Researcher: What surface does this minibinder cover?

Modeller: A helical face of a DUF465 domain-containing protein from a Poribacteria bacterium, where hydrophobic side chains lie among histidines and charged residues. All structures and changes in binding here are computed, not measured.

Researcher: The target sequence is: MNYNYKLQKELNGEYQLLNRARSRHQHFEKLIDSIQERIIELETLHKKLEMNDPDFAVHAEAERVLYRHNTSPECSQDSAVKKAG

The 82-residue starting binder is: SSEDDDDEDTIQKAIDKLLERKFKKLKKLKDSDKIKIKILSAIIKFLKKILKLANEAAEHPDDDDYYDASFKAIQKILDSVN

Here is the predicted structure of the unmutated complex.
């Protein structure tokens, strides 16, 4: 009786550890994707500024990057970063 | 469950604040494109450091010590840049 209960508690503990590891992996994947998008956008701005484009508005592009992240990225409908299943 | 989510949100918010501060500096430096290029390069280099740490942490998702160390390292980098 008691060792069956003890085994069930160990299995539940292992499931909790697995779920935590999955959550942390997903959080880092989301962070990686967000950082990669920011790097790509900033590298594009950097190249345009290096080309001395007089019509280029670096500050406007930078504000668009900041505004996009301030509007809750989890509501994004674009699934290019998220897999459909 | 929400405490781990708060940690990831904390990193995202810290990056957003850093970018906001650096871009405010860019607005005020309307006189020098060379300084703007240097600030952008520094921001890119900084984000690439964080990306490397995040990629390494993602390779060890079941290691609590690695997760904690990676999170703390990212936070230290965010604090030290400004």
């Amino acid at each position: 009786m008691n060792y069956n209960y003890k085994l069930q508690k160990e299995l539940n503990g292992e499931y909790q550890l697995l779920n935590r590891a999955r959550s942390r992996h997903q959080h880092f994947e989301k962070l990686i994707d967000s950082i990669q998008e920011r790097i790509i956008e900033l590298e594009t701005l950097h190249k345009k500024l290096e080309m001395n484009d007089p019509d280029f508005a670096v500050h406007a592009e930078a504000e668009r990057v900041l505004y996009r992240h301030n509007t809750s990225p989890e509501c994004s409908q674009d699934s290019a970063v998220k897999k459909a299943g | 469950s929400s405490e781990d989510d708060d940690d990831e949100d904390t990193i995202q918010k810290a990056i957003d604040k850093l970018l906001e501060r650096k871009f405010k500096k860019l607005k005020k430096l309307k006189d020098s494109d060379k300084i703007k290029i240097k600030i952008l390069s520094a921001i890119i280099k900084f984000l690439k450091k964080i990306l490397k740490l995040a990629n390494e942490a993602a390779e060890h998702p079941d290691d609590d010590d690695y997760y904690d160390a990676s999170f703390k390292a990212i936070q230290k980098i965010l604090d030290s840049v400004n």

It has no reliable placement on the target, so no contacts can be assigned to its Leu19 in helix 1 or Ile37 in helix 2. Weaker or stronger: the binder with L19V+I37N?

Modeller: Weaker, by prediction, and still unplaced. Both edits remove hydrophobic surface, but no contacts are available to explain the result. The start remains the current lead.

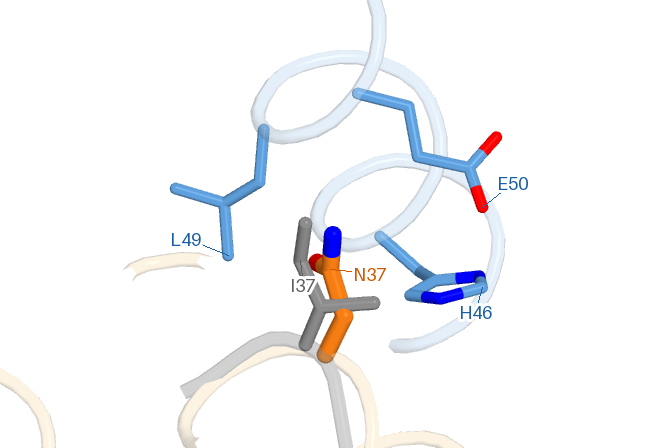
I37N near target His46, Leu49 and Glu50, with the old side chain gray, the new one orange and target residues blue. Only one of the repeated predictions is pictured each time, with dashes for its possible hydrogen bonds; the text counts only contacts that most of the models share.

Researcher: I37L+P61A changes that same isoleucine and a binder loop proline, also without assigned contacts. Is it expected to enhance or reduce affinity?

Modeller: It is expected to enhance it greatly, and becomes the current lead. Binder Leu37 now rests against target His46, Leu49 and Glu50. Binder Ala61 meets target Ala21 and Arg24, with a backbone hydrogen bond to the arginine. Leucine suits helices, and replacing proline frees the backbone, so either edit could be responsible.

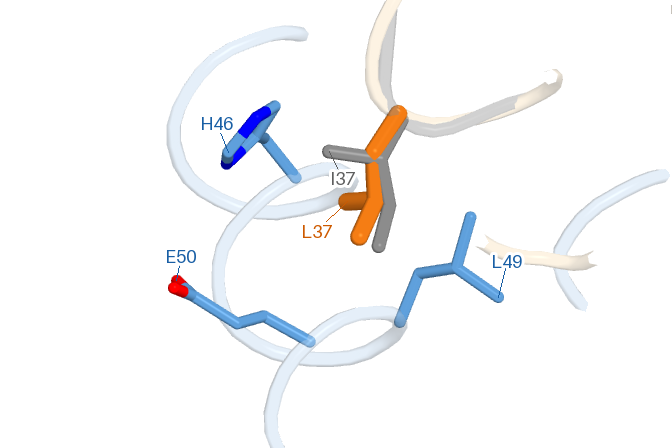
I37L beside target His46, Leu49 and Glu50.

Researcher: In helix 1, binder Asp4 and Lys27 form salt bridges with target Arg24 and Glu63, respectively. In helix 2, binder Leu40 contacts target Leu45 and His46. Is binding preserved, improved or reduced following D4N+K27E+L40Y?

Modeller: Sharply reduced in the prediction, with no dependable bound arrangement. Lost charge pairing or crowding by tyrosine could each contribute.

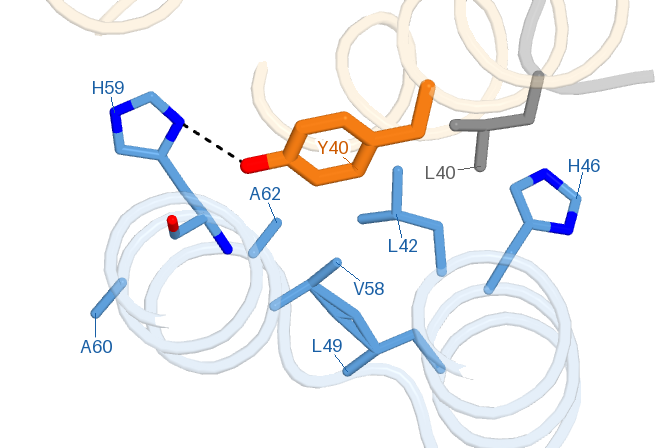
L40Y with target residues including Leu42, His46 and Leu49.

Researcher: Binder Asp33, in a loop, touches target Leu49. Suppose D33Y were introduced: what would happen?

Modeller: Predicted binding would weaken greatly. Tyrosine still reaches target Leu49, but binder Lys36 no longer does, so the ring may displace its neighbour.

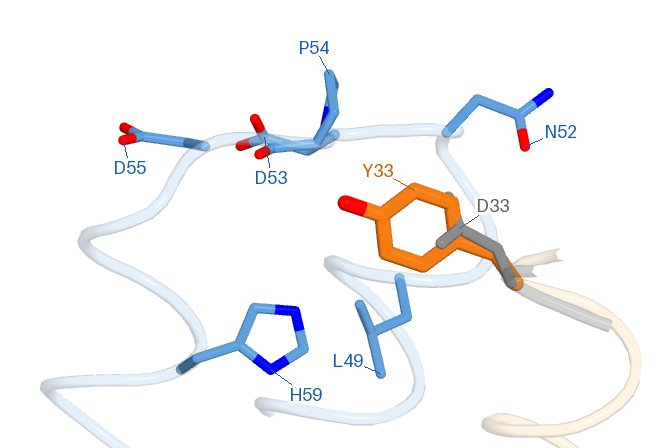
D33Y near target Leu49, Asn52 and Pro54.

Researcher: Binder Asp7 in helix 1 grazes target Phe28, while binder Ala58 in helix 2 brushes target His25, Phe28 and Ile32. Weaker or stronger with D7Q+A58P?

Modeller: Much weaker, as modelled. Neither new residue keeps a consistent contact, and binder Ala61 loses its packing against target Arg24. Proline may distort the helix leading into that loop, though its effect isn't isolated.

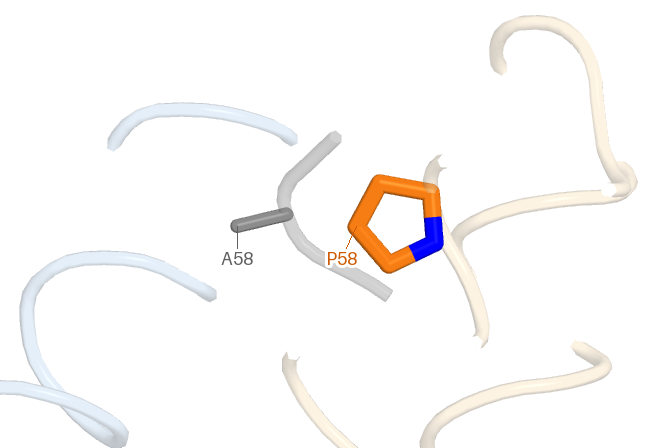
A58P, with the old binder overlaid on the new pose.

Researcher: Binder Lys27 lies against target His59 besides pairing with target Glu63. Should K27V enhance or reduce affinity?

Modeller: The expectation is a reduction. Valine keeps the histidine contact but cannot form the salt bridge, suggesting the charge helps in this design.

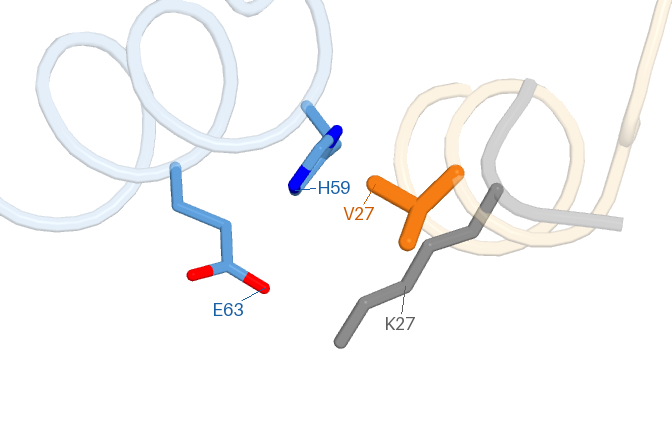
K27V beside target His59 and Glu63.

Researcher: Binder Asp5, in helix 1, touches and hydrogen-bonds to target His27. Does D5E preserve, improve or reduce binding?

Modeller: It improves predicted binding, giving a new current lead. Glutamate keeps the packing, while the hydrogen bond to target His27 now comes from binder Glu8. That rearrangement, or glutamate's greater preference for helices, may account for the gain.

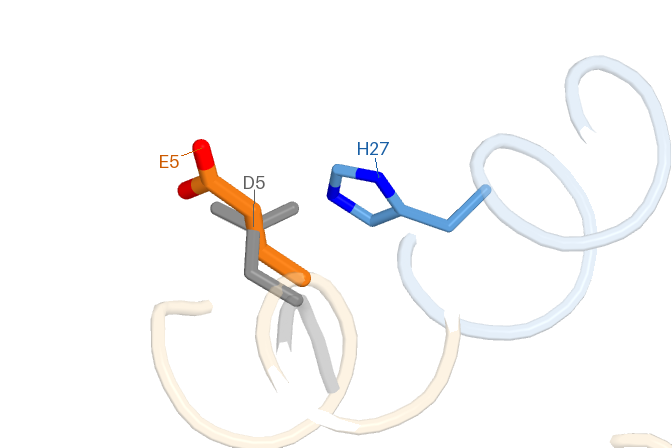
D5E beside target His27.

Researcher: Binder Tyr67, in helix 3, leans on target Arg24 and Phe28. What would happen with Y67T?

Modeller: Probably little change in computed binding, so the current lead stays. Threonine keeps both contacts and hydrogen-bonds to the arginine. Elsewhere, packing gained on target Ile35 and Ile39 may offset packing lost on target Phe28.

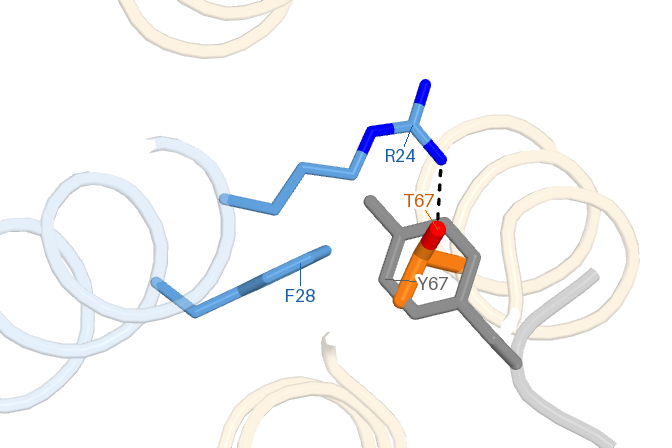
Y67T with target Arg24 and Phe28.

Researcher: Also in helix 3, binder Asp64 forms salt bridges with target Arg20 and Arg24, while binder Asp68 has no regular partner. Is D64G+D68F weaker or stronger?

Modeller: Predicted to be far weaker. Glycine only skims target Arg24, and phenylalanine finds no lasting contact. Losing both salt bridges is a plausible cost, and glycine may also loosen the helix.

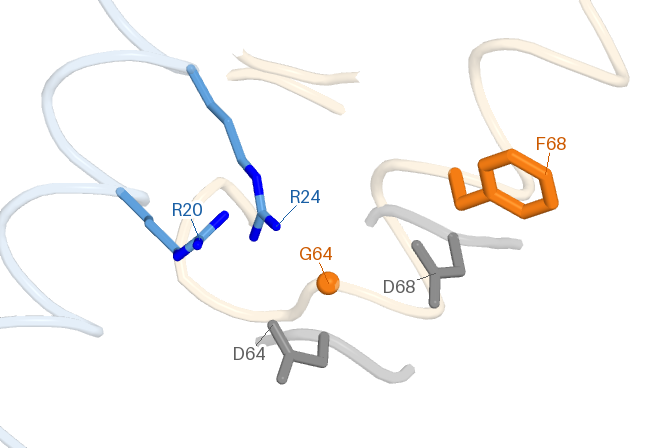
D64G+D68F near target Arg20 and Arg24.

Researcher: L40T+D64W replaces that aspartate and the binder leucine facing target Leu45 and His46. Affinity-enhancing or affinity-reducing?

Modeller: Expected to be strongly reducing, with the binder's placement now uncertain. Threonine offers less hydrophobic surface and tryptophan has no negative charge for the arginines, so two separate patches may suffer.

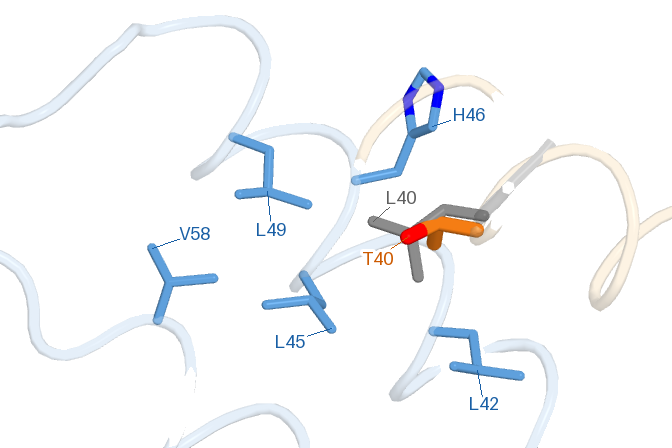
L40T near target Leu42, Leu45, His46 and Leu49.

Researcher: Is binding preserved, improved or reduced by D68F alone, at that unpartnered binder aspartate?

Modeller: Reduced, in the prediction. The ring just reaches target Arg24, and binder Ala58 loses its backbone hydrogen bond to target His25. The drop is smaller than with D64G+D68F, suggesting that removing binder Asp64 carries its own cost.

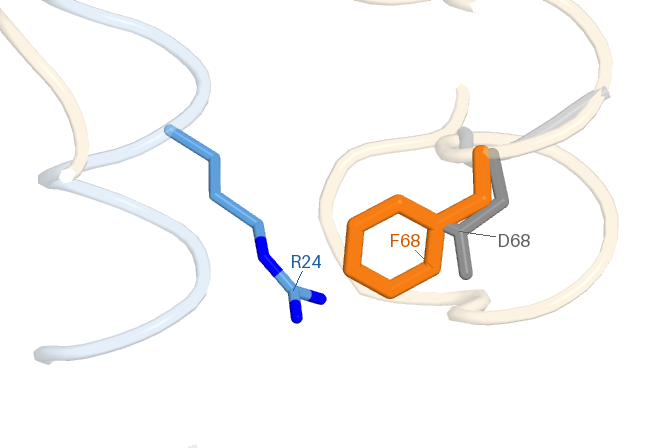
D68F near target Arg24, with the old binder overlaid on the new pose.

Researcher: Along helix 1, binder Glu5 touches target His27, binder Asp16 pairs with target Arg38, and binder Phe23 sits among target Leu42, Ala62 and Leu66. Suppose E5S+D16Q+F23H were introduced?

Modeller: Modelled binding would fall steeply. Serine loses the contact, glutamine only grazes target His69, and histidine lies against target Glu63 and Tyr67. Binder Gln12 also loses hydrogen bonds to target Ser34 and Arg38. Polar and hydrophobic contacts go together, so no single edit can be blamed.

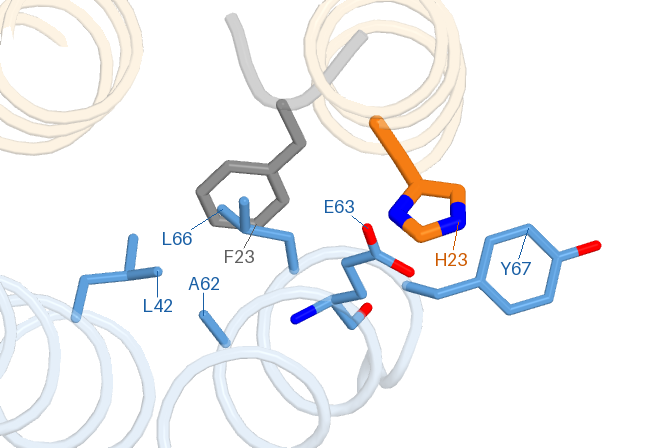
F23H with target Leu42, Ala62, Glu63, Leu66 and Tyr67.

Researcher: Binder Ile15, midway along helix 1, nestles against target Ile35 and Arg38. Weaker or stronger with I15A?

Modeller: Far weaker by prediction, with no well-defined complex. Alanine probably leaves a gap in the middle of the interface.

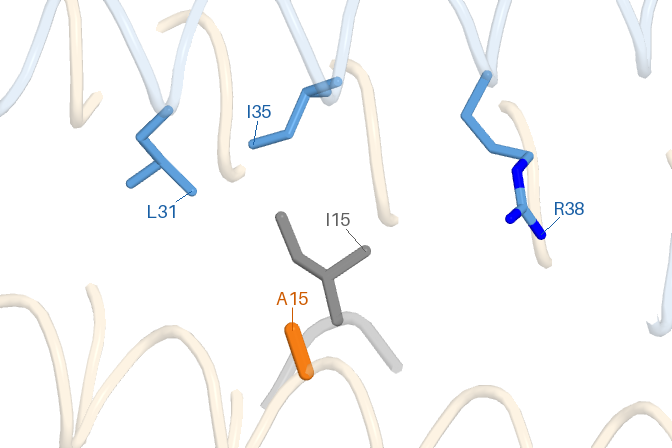
I15A near target Leu31, Ile35 and Arg38.

Researcher: Is I15E, replacing the same isoleucine with an acid, expected to enhance or reduce affinity?

Modeller: It is expected to reduce it greatly. The binder shifts, glutamate has no stable partner, and binder Ile11 leaves target Phe28 and Leu31. Despite the nearby arginine, both replacements suggest this position needs hydrophobic bulk.

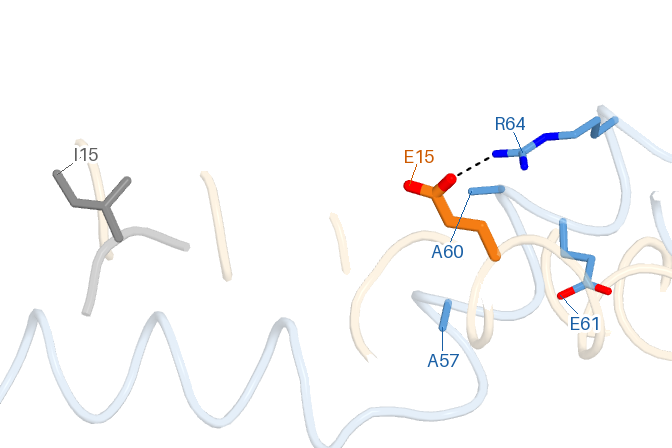
I15E with target Ala57, Ala60, Glu61 and Arg64, the old binder overlaid on the new pose.

Researcher: Binder Ala57, in helix 2, contacts target Phe28. Is binding preserved, improved or reduced following A57V?

Modeller: Preserved, as computed, and the current lead stands. Valine meets the same ring, although binder Ala58 loses its hydrogen bond to target His25. There seems to be room for extra bulk, but no net reward.

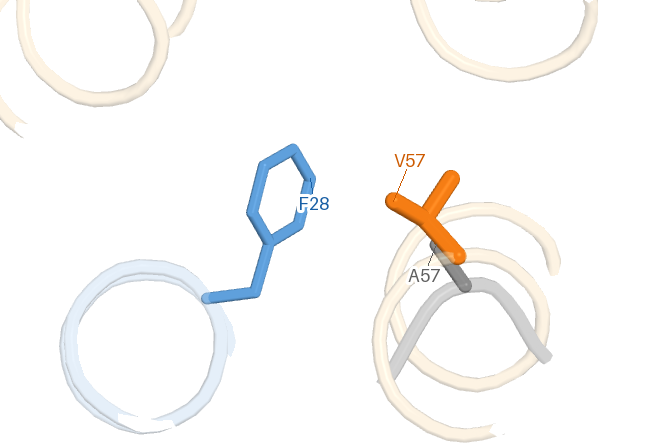
A57V beside target Phe28.

Researcher: Suppose D33L replaced the binder's loop aspartate next to target Leu49. What would happen?

Modeller: Binding would be expected to weaken greatly. Leucine keeps that contact, but binder Lys36 leaves target Val58, and binder Gln12 loses its hydrogen bond to target Arg38. With tyrosine also disfavoured, aspartate may support the loop's shape, though its direct contact doesn't explain the preference.

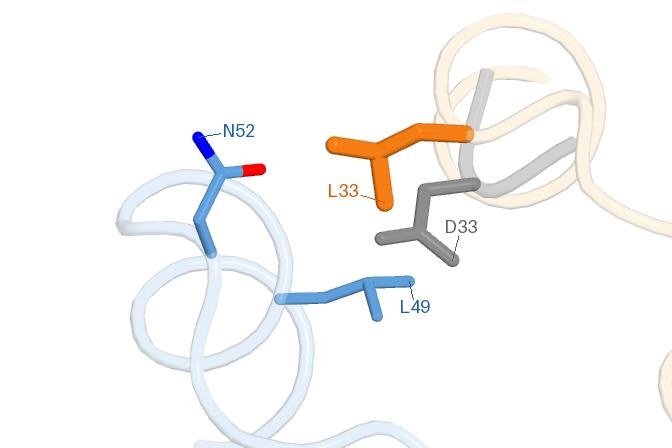
D33L near target Leu49 and Asn52.

Researcher: Binder Glu20 in helix 1 lightly touches target Leu66, and binder Leu37 and Leu40 share the patch around target His46. Weaker or stronger with E20V+L37F+L40R?

Modeller: Much weaker in the prediction, with no trustworthy placement. A larger ring and a new charge may disrupt the leucines' packing, but the three effects can't be separated.

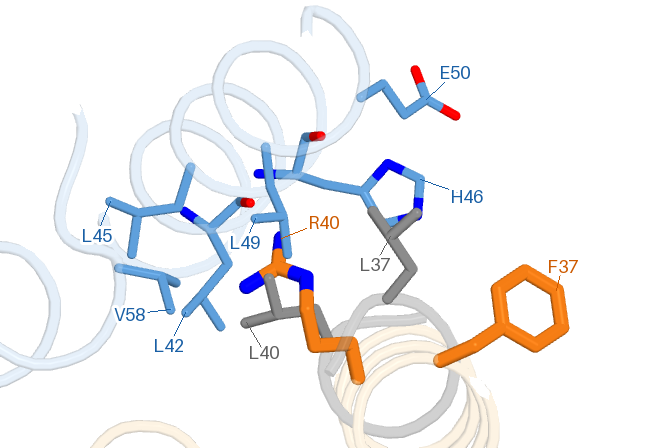
L37F+L40R near target Leu45, His46 and Leu49, with the variant overlaid on the earlier pose.

Researcher: Binder Asp4 hydrogen-bonds to target Ser23 and pairs with target Arg24. Binder Glu5 touches target His27, and binder Ala58 has a backbone hydrogen bond to target His25. Does D4A+E5D+A58K preserve, improve or reduce binding?

Modeller: Predicted binding improves, making this the current lead. Binder Ala4 fits against target Ser23, Arg24 and His27, and the restored binder Asp5 keeps the histidine contact. Binder Ser2 and Glu3 take over the hydrogen bond to the serine and the salt bridge. Binder Lys58 stretches across target His25, Phe28, Glu29 and Ile32. Broader packing with those polar links replaced may explain the gain, but no edit is isolated.

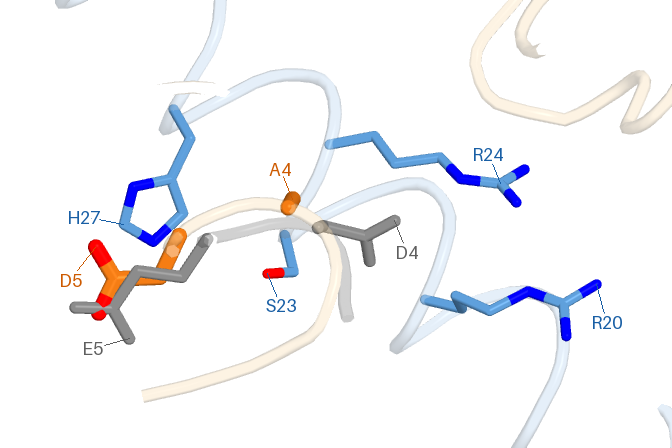
D4A+E5D with target Arg20, Ser23, Arg24 and His27.

Researcher: The binder's loop residue Ala61 sits against target Ala21 and Arg24. What would A61R do?

Modeller: It would greatly weaken predicted binding. The backbone hydrogen bond survives, but packing moves from target Arg24 to His25. Binder Glu3 loses its salt bridge, and binder Glu8 its hydrogen bond to target His27. A long positive side chain probably unsettles this already positive patch.

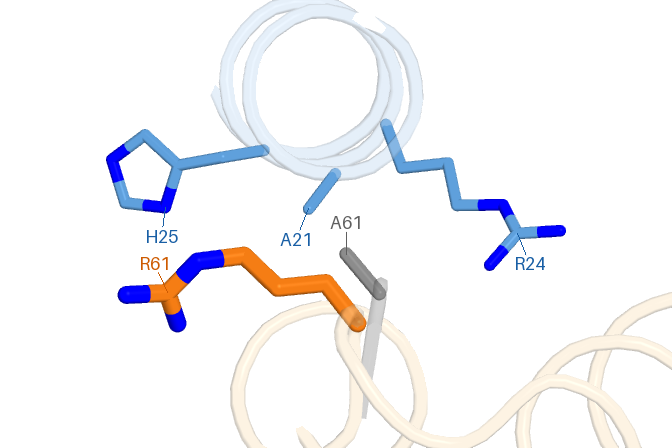
A61R beside target Ala21, Arg24 and His25.

Researcher: Which design comes out best overall?

Modeller: The one carrying D4A+I37L+A58K+P61A, with D5E reverted. It has a confidently modelled interface and is predicted to bind far better than the start.

Its sequence is: SSEADDDEDTIQKAIDKLLERKFKKLKKLKDSDKIKLKILSAIIKFLKKILKLANEAKEHADDDDYYDASFKAIQKILDSVN

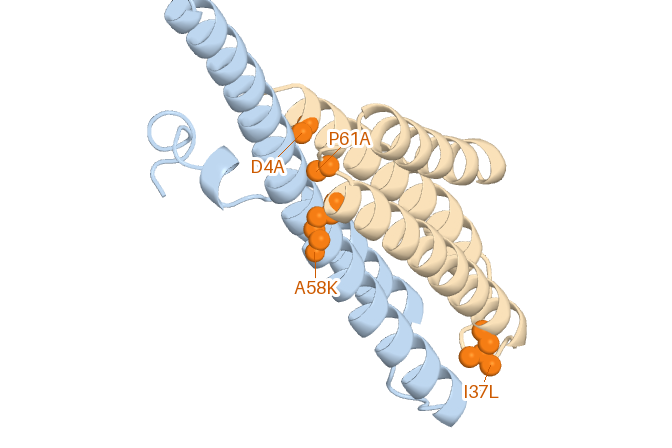
The final complex, with the target pale blue, the binder pale orange and side chains that differ from the start as orange spheres.

Researcher: What does this target want from a binder?

Modeller: The predictions favour two helices laying hydrophobic side chains along the target from Phe28 to Leu49. Binder Ile15 has the clearest support from single edits. Binder Phe23, Leu37 and Leu40 appear to suit their patches, though they change only alongside other edits, and binder Ile11, Ile44, Leu47 and Leu51 fill out that face.

Around it, the predictions favour complementary charges: binder Glu3 and Asp64 near target Arg24, and binder Asp16 near target Arg38. They also favour keeping binder Lys27, although its salt bridge is absent from the final model, along with binder Asp33 and a small residue at binder position 61. Binder Ala4 and Lys58 are supported as part of a combination, while binder positions 57 and 67 tolerate valine and threonine, respectively.

The modelled results argue against shrinking or charging binder position 15, placing large hydrophobic residues at 33 or 68, and putting arginine at 61. Less directly, they discourage proline at 58 and replacing the leucine at 40.